# Tuning a Nanobody Against a Bacterial General Stress Protein

The target is a bacterial general stress protein, or one domain of it: MNHLLELITDVKVSMLTTQDADGNLRSRPMQTTEAEASGVLWFFTSDHHGKAEEIEKDPRVNLSYAMPEKNRYISVSGLGEIVHDLDKKKELWKPVYKAWFADGPEDSHCALLKVYIEKAEYWDATSSTIVQIVGFTKALLTGKPYRGEANGPDSHKKIEFGKDANAPTA

The starting nanobody, numbered sequentially rather than by an antibody scheme, is: EVQLVESGGGLVQPGGSLRLSCVGSGRTISDSAMGWYRQAPGQEPEFLARIFIDGNTNYADSVKGRFTISRDLAKSTVYLQMDYLKPEDTAVYYCNAVSAATSLNAWGQGTQVTVSS

Folding the sequences together gives this model.
């Protein structure tokens, strides 16, 4: 656990993947604010964008960290929770976050994403998978940049359940 | 295989209370985030409450202060205590278990709650 958290802290930025209402996977960059030894990750986020609603409806998330220059990659599977605790926001606050939240931790759009780590895998320079990653990295360097659009609030759709398998009881 | 079985639904008068139960197989309750949802006919499903593996809870604004999620790990059971029930709370209530590590997204069969005089 501690080595994983050290790698996360060094890489810092991840792609957070959430599931929208249609079951599609959507990803966006997130800066890790804190990694707790208990297996919790913290991020500042806006609670008025679609990812907050997506996480409420389905809390399963992935965080993908990559530092190609050191052949370091991290995959975290976990559960997300949007948190509005002002004391926690003040505890984690850094001046750099004013770029996104002009009113500081009291900003009405300012929230935290709490990720409970369930499983993680990592690859670093000391792993045998480094050879496979180097070959993969050469393929990525010859590829075109990904230009996917971020999830918009209007891209989510509602979860349907209670159909044939979950029909009402007698 | 994960199984979730809800119970405790029924007919209750406005202002009344009801406690729903969800029994989970194996270690599902301890190893997953557990949630309650509801769906009325012709309506979209609605998230109500979730309890995370560390016991922390989260509620939809529509039920905050009236509904309480809890669990008893020894009985492999999650509860939804519903107080001050209104006719608008009439729906089928579903228990849900999620874990990203195992790609789990399991649902119970639902239990009907009807609030009517």
């Amino acid at each position: 656990m501690n080595h994983l958290l050290e790698l996360i802290t060094d890489v810092k930025v991840s792609m957070l993947t959430t599931q929208d209402a249609d079951g599609n996977l959507r990803s966006r960059p997130m800066q890790t604010t804190e990694a707790e030894a208990s297996g919790v990750l913290w991020f500042f986020t806006s609670d008025h964008h679609g990812k907050a609603e997506e996480i409420e409806k389905d809390p399963r998330v992935n965080l993908s960290y990559a530092m190609p220059e050191k052949n370091r990659y991290i995959s975290v599977s976990g559960l997300g929770e949007i948190v509005h605790d002002l004391d926690k926001k003040k505890e984690l606050w850094k001046p750099v976050y004013k770029a996104w939240f002009a009113d500081g931790p009291e900003d009405s759009h300012c929230a935290l994403l709490k990720v409970y780590i369930e499983k993680a895998e990592y690859w670093d320079a000391t792993s045998s998978t480094i050879v496979q990653i180097v070959g993969f990295t050469k393929a990525l360097l010859t590829g075109k940049p990904y230009r996917g659009e971020a999830n918009g609030p209007d891209s989510h759709k509602k979860i349907e359940f209670g159909k044939d398998a979950n029909a009402p009881t007698a | 295989e994960v199984q979730l079985v809800e119970s405790g639904g029924g007919l209750v008068q406005p202002g009344g209370s009801l406690r729903l139960s969800c029994v989970g197989s194996g270690r599902t309750i301890s190893d997953s985030a557990m949630g309650w949802y509801r769906q009325a006919p012709g309506q979209e499903p609605e998230f109500l409450a979730r309890i995370f593996i560390d016991g922390n809870t989260n509620y939809a604004d529509s039920v905050k202060g009236r509904f309480t999620i809890s669990r008893d790990l020894a009985k492999s059971t999650v509860y939804l205590q519903m107080d001050y029930l209104k006719p608008e709370d009439t729906a089928v209530y579903y228990c849900n278990a999620v874990s990203a590590a195992t790609s789990l997204n399991a649902w119970g069969q639902g239990t009907q709650v009807t609030v009517s005089s």

Every structure and every effect on binding described here comes from computation, not experiment.

## 1. Ala33 to Arg, Phe52 to Tyr

Do these two mutations make the nanobody a weaker or stronger partner? Far weaker, by prediction. Ala33 in CDR1 only grazes target Leu79, while Phe52 in CDR2 rests against target Glu81 and Tyr116. The candidate has no reliable pose. Either larger side chain might crowd the interface.

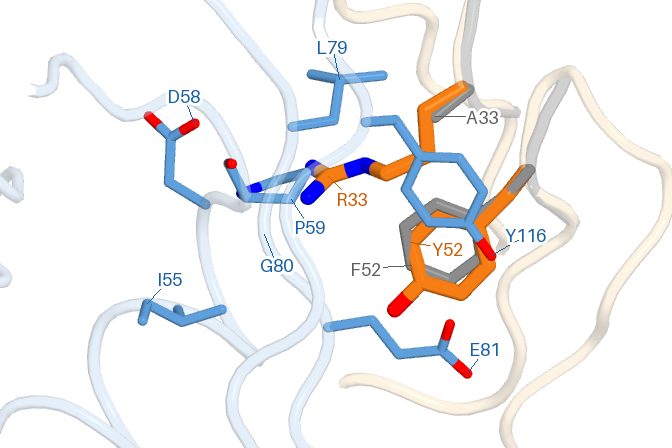
Ala33 to Arg and Phe52 to Tyr on the earlier pose, with old side chains gray, new ones orange and target residues, including Leu79, Glu81 and Tyr116, blue. Here and below, any dashes link polar atoms that lie close in one sampled model; a bond that most other predictions lack is treated as absent in the text.

## 2. Asp54 to Trp, Ser99 to Lys

Can you tell me whether this pair improves affinity? No, predicted affinity drops sharply. Asp54 in CDR2 forms a salt bridge with target Lys114 and a hydrogen bond to Tyr116, and Ser99 in CDR3 hydrogen-bonds to target Glu118. The candidate cannot be placed confidently, perhaps partly because tryptophan cannot replace the charge pair.

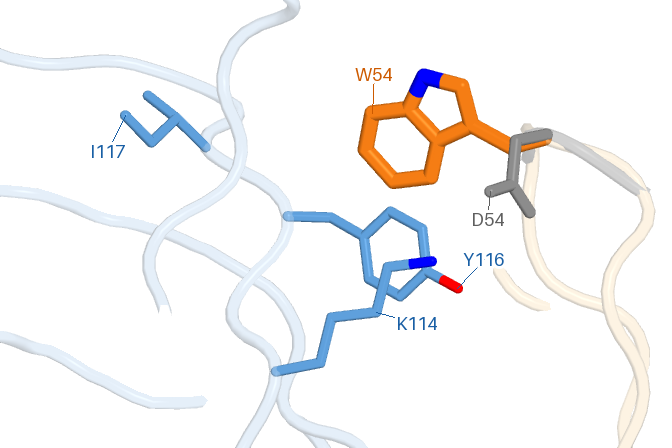
Asp54 to Trp on the earlier pose, beside target Lys114 and Tyr116.

## 3. Phe52 to Asp, Val98 to Ile

Would swapping the baseline for this candidate improve our binder? No, a large setback is predicted. Phe52 gives up the ring that meets target Glu81 and Tyr116, and Val98 in CDR3 grows beside target Pro59 and Arg60. No dependable pose emerges, though aspartate could plausibly repel Glu81.

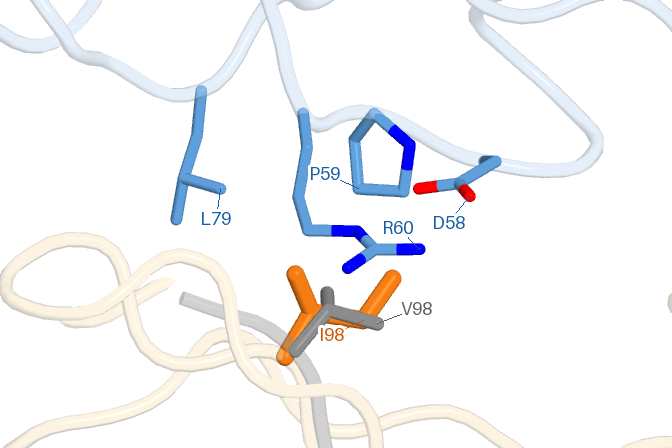
Val98 to Ile on the earlier pose, beside target Pro59 and Arg60.

## 4. Asn56 to His, Val98 to Ile

Is this candidate affinity-enhancing, affinity-reducing or neutral? Enhancing, as modelled, and it becomes the baseline. The pose shifts, and position 56 in CDR2 trades hydrogen bonds to target Glu81 and Tyr116 for faint contact with Lys114 and Tyr116. Ile98 keeps valine's partners, target Pro59 and Arg60. Its extra carbon may fit their nonpolar parts better, but neither mutation can take sole credit.

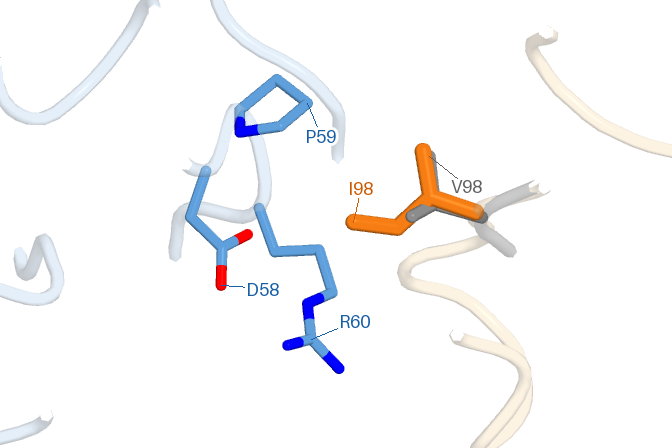
Val98 to Ile beside target Pro59 and Arg60, with the old binder laid onto the new pose.

## 5. Asp31 to Asn, Gly55 to Tyr

Are these gain-of-affinity mutations? No, together they reduce predicted affinity. Neither original residue contacts the target steadily. Asn31 in CDR1 now brushes target Glu118 and Thr137, while Tyr55 in CDR2 finds no partner. Contacts elsewhere are both gained and lost, leaving the cause unclear.

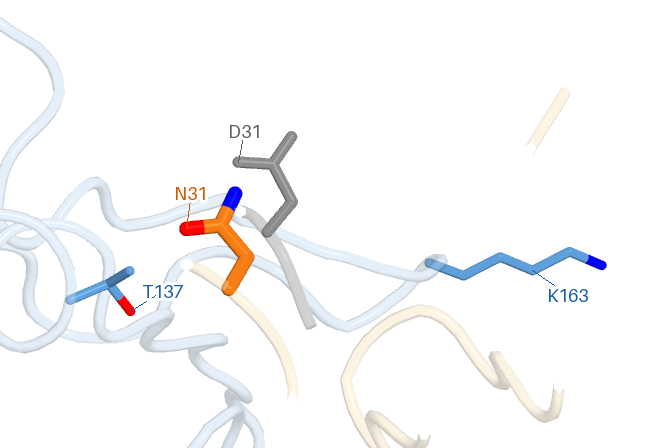
Asp31 to Asn, with target Thr137 and Lys163.

## 6. Ser99 to Thr

Does threonine here make a weaker or stronger partner? Stronger, the prediction suggests, and Thr99 joins the baseline. Serine's hydrogen bond to target Glu118 gives way to light contact with Arg60, Leu79 and Glu118. Binder Asp54 gains a hydrogen bond to target Tyr116, and binder Tyr37 loses packing against target Lys57. Both changes also occur in the weaker candidate 5, so the contacts do not explain the gain.

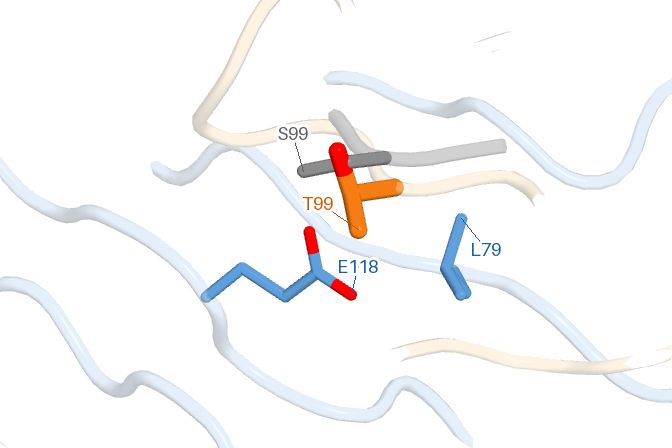
Ser99 to Thr, with target Leu79 and Glu118.

## 7. Arg50 to Lys

Would you say this mutation improves affinity? No, computed affinity falls steeply. Arg50 in CDR2 hydrogen-bonds to the backbone of target Glu56 and lies against Pro59. Lysine keeps the charge yet yields no trustworthy pose, suggesting that arginine's reach and flat, hydrogen-bonding tip matter.

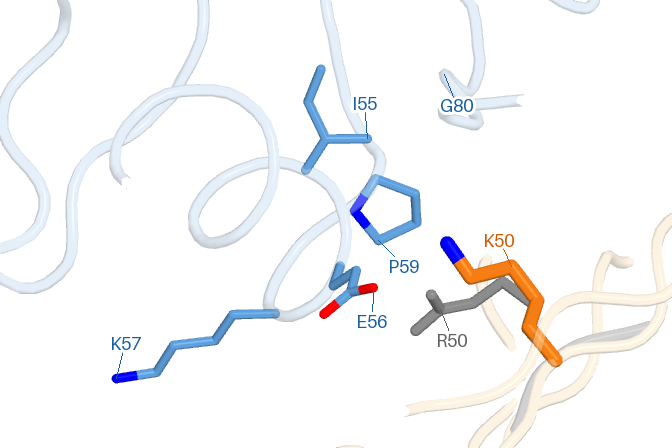
Arg50 to Lys on the earlier pose, beside target Glu56 and Pro59.

## 8. Arg50 to Ala, Phe52 to Asp

Would adopting this pair improve on the baseline? No, it is a major predicted setback, with no settled pose. Alanine cannot reach the backbone of target Glu56 as arginine does, and aspartate offers target Tyr116 no ring. Either loss could be responsible.

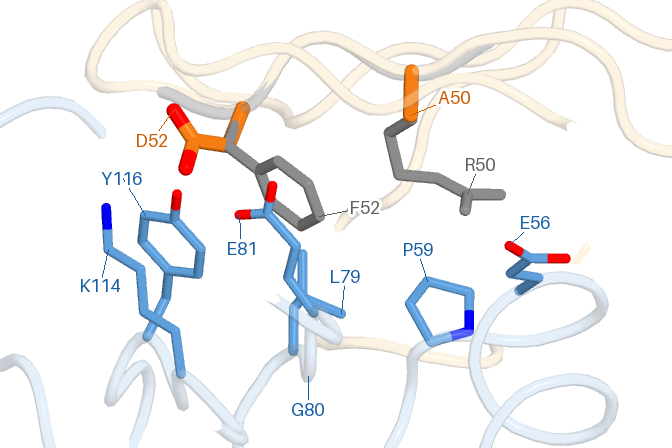
Arg50 to Ala and Phe52 to Asp on the earlier pose, beside target Glu56, Pro59, Glu81 and Tyr116.

## 9. Asn58 to Lys, Thr99 to Lys

How would you classify this pair: enhancing, reducing or neutral? Strongly affinity-reducing, by prediction. Asn58 in CDR2 sits against target Glu81, and Thr99 skims target Arg60, Leu79 and Glu118. Despite those glutamates, the lysines give no reliable pose. Both candidates carrying Lys99 fare badly, possibly through crowding or repulsion by Arg60, but neither tests it alone.

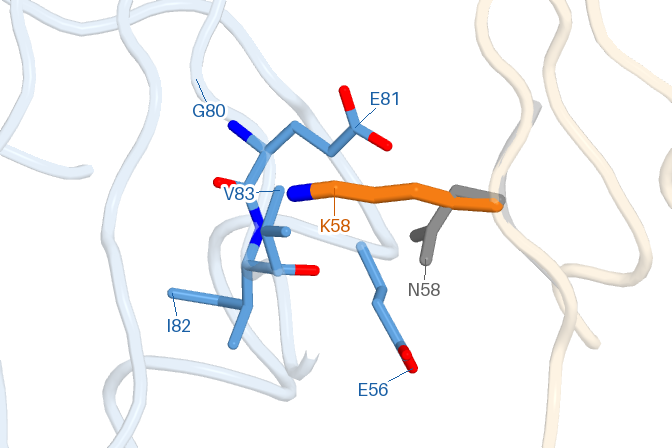
Asn58 to Lys on the earlier pose, beside target Glu56 and Glu81.

## 10. Arg27 to Ile, Phe52 to Tyr

Does this pair bring a gain of affinity? No, a large loss is predicted, and the pose is uncertain. Arg27 in CDR1 has no steady contact, so suspicion falls on Tyr52, whose hydroxyl may not fit where phenylalanine meets target Glu81 and Tyr116. Candidate 1 agrees, though it too carries a second mutation.

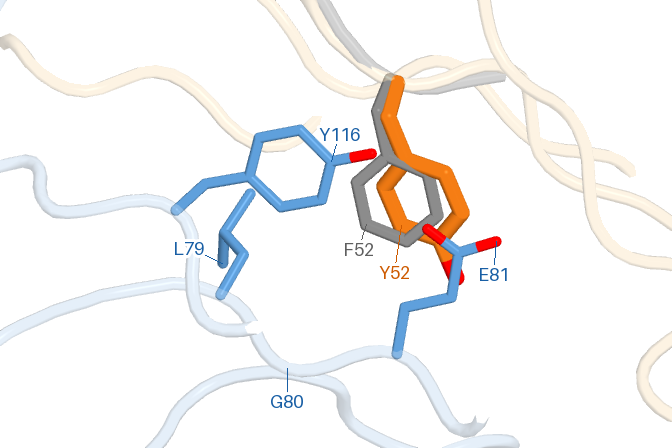
Phe52 to Tyr on the earlier pose, beside target Glu81 and Tyr116.

## 11. His56 to Arg, Thr99 to Asn

Is this candidate a weaker or stronger partner? Much weaker, as modelled. In the current baseline, His56 hydrogen-bonds to target Glu81, while Thr99 lightly meets target Arg60, Leu79 and Glu118. Arginine may be too long, or asparagine the wrong shape, but without a credible pose we cannot tell.

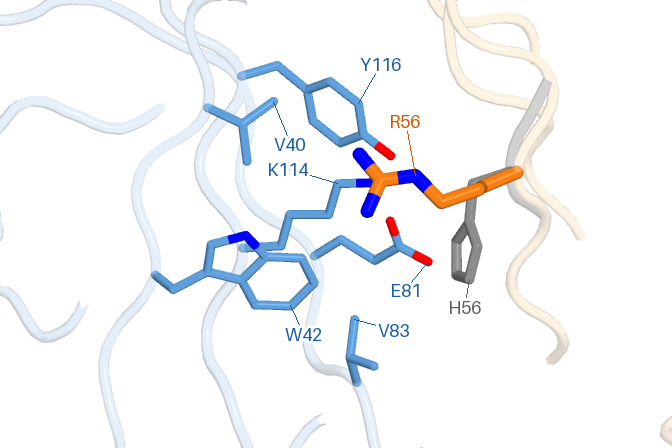
His56 to Arg on the earlier pose, beside target Glu81, Lys114 and Tyr116.

## 12. Asp31 to Asn, Asn58 to Arg

Can anyone say whether these mutations improve affinity? No, predicted affinity plunges. Position 31 loses the packing it now has against target Gly135. Position 58 exchanges contact with target Glu81 for a salt bridge to Glu56 and a hydrogen bond to the Ile82 backbone. These new contacts look attractive and do not account for so large a drop.

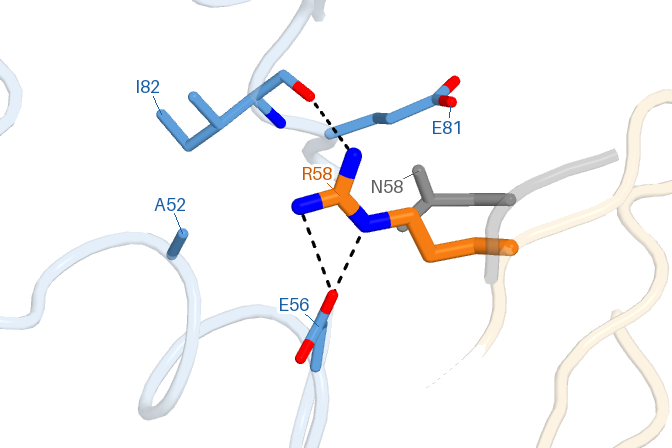
Asn58 to Arg, with target Glu56, Glu81 and Ile82.

## 13. Arg27 to Leu, Ile98 to Trp

Would trading the baseline for this candidate help? No, the prediction is a severe setback, with no convincing pose. Arg27 has no steady contact to lose, whereas Ile98 fits against target Pro59 and Arg60, where tryptophan may be too bulky.

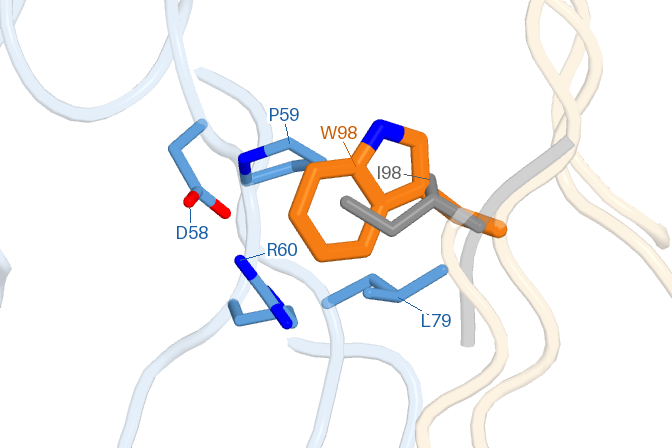
Ile98 to Trp on the earlier pose, beside target Pro59 and Arg60.

## 14. Arg27 to Lys

Is this mutation enhancing, reducing or neutral? About neutral for predicted affinity, so the baseline stays. Neither side chain engages the target steadily and the charge is preserved, which probably explains the tolerance.

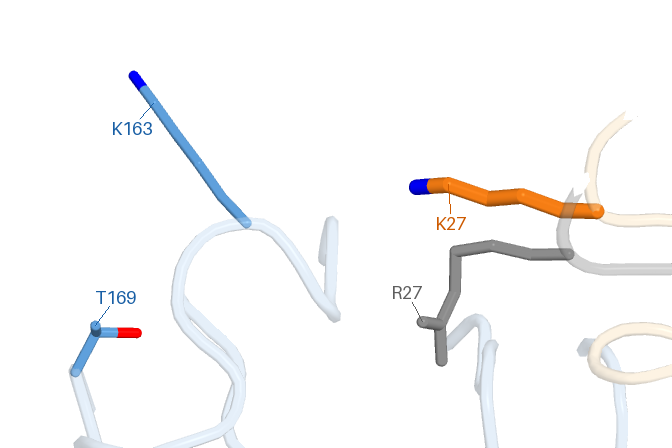
Arg27 to Lys, with target Lys163 and Thr169.

## 15. Asp31 to Glu, Ile98 to Thr

Is this a gain-of-affinity pair? No, it greatly reduces computed affinity and leaves the pose unresolved. Asp31 lies against target Gly135, and Ile98 against target Pro59 and Arg60. The longer glutamate may fit poorly, or the smaller, polar threonine may weaken nonpolar packing.

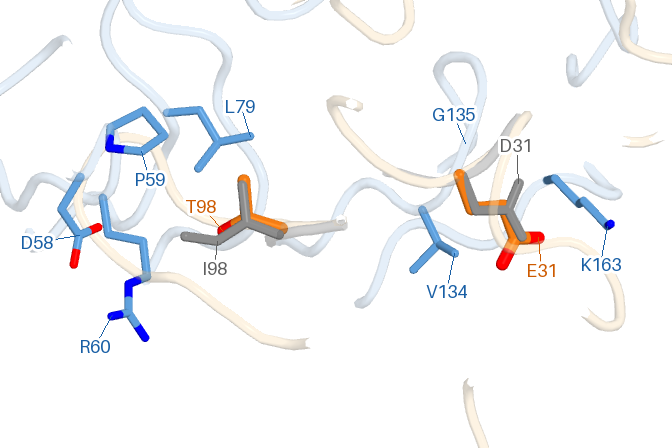
Asp31 to Glu and Ile98 to Thr on the earlier pose, beside target Pro59, Arg60 and Gly135.

## 16. Ile53 to Arg, Thr57 to Ala

Do these CDR2 mutations make a weaker or stronger partner? Stronger, by prediction, and both are kept. Ile53 merely grazes target Gly135, whereas Arg53 hydrogen-bonds to the backbones of target Gly39 and Ile117 and leans on Tyr116. Position 57 brushes target Glu81 before and after. The pose shifts, and binder Phe52 gains contact with target Leu79. Arginine's reach to the backbone is the likelier cause, though it is not tested alone.

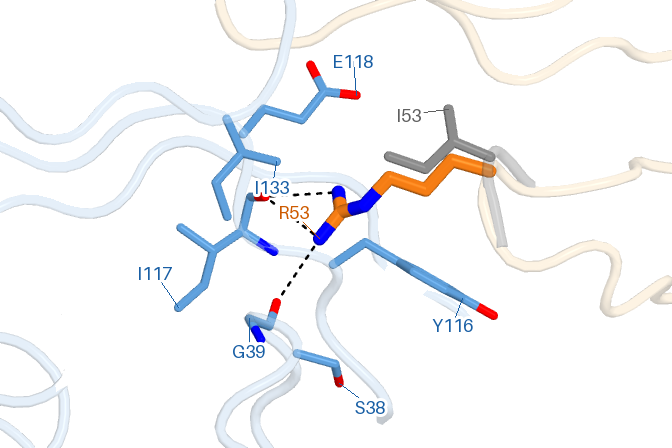
Ile53 to Arg beside target Gly39, Tyr116 and Ile117, with the old binder laid onto the new pose.

## What the target wants

Candidate 16 is the best design, with predicted binding far better than the start. It carries Ile53 to Arg, Asn56 to His, Thr57 to Ala, Val98 to Ile and Ser99 to Thr: EVQLVESGGGLVQPGGSLRLSCVGSGRTISDSAMGWYRQAPGQEPEFLARIFRDGHANYADSVKGRFTISRDLAKSTVYLQMDYLKPEDTAVYYCNAITAATSLNAWGQGTQVTVSS

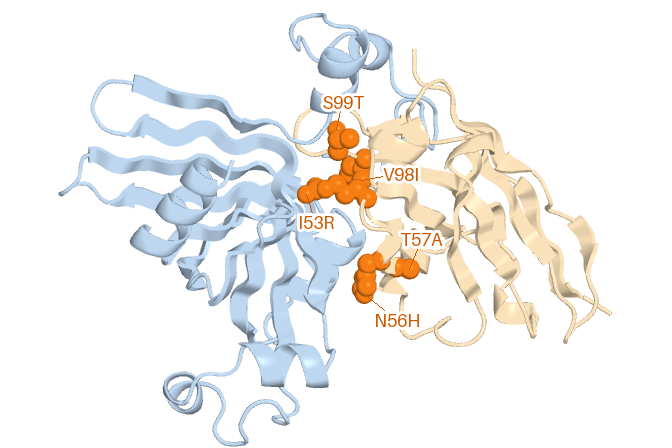
The final complex, with the target pale blue, the binder pale orange and the mutated side chains as orange spheres.

The predictions favor a CDR2 that covers the target's strands around Glu81 and Tyr116. Binder Phe52 supplies an aromatic ring, Asp54 pairs with target Lys114, and the compact, polar His56 and Asn58 hydrogen-bond to target Glu81. Arginines at binder positions 50 and 53 reach the target's backbone, while framework Tyr37 and Phe47 meet target Lys57 and Glu56.

In CDR3, they favor a medium, branched hydrophobic residue at 98 against target Pro59 and Arg60, and threonine at 99. The backbones of binder Ala100 and Ala101 hydrogen-bond to target Glu118.

The clearest thing to avoid is replacing binder Arg50, even with lysine. Less certainly, because they come from paired mutations, the predictions disfavor tyrosine or aspartate at 52, tryptophan at 54, tryptophan or threonine at 98, changes to Asp31, and long positive side chains at 56, 58 or 99. Even beside the target's glutamates, fit appears to matter more than opposite charge alone.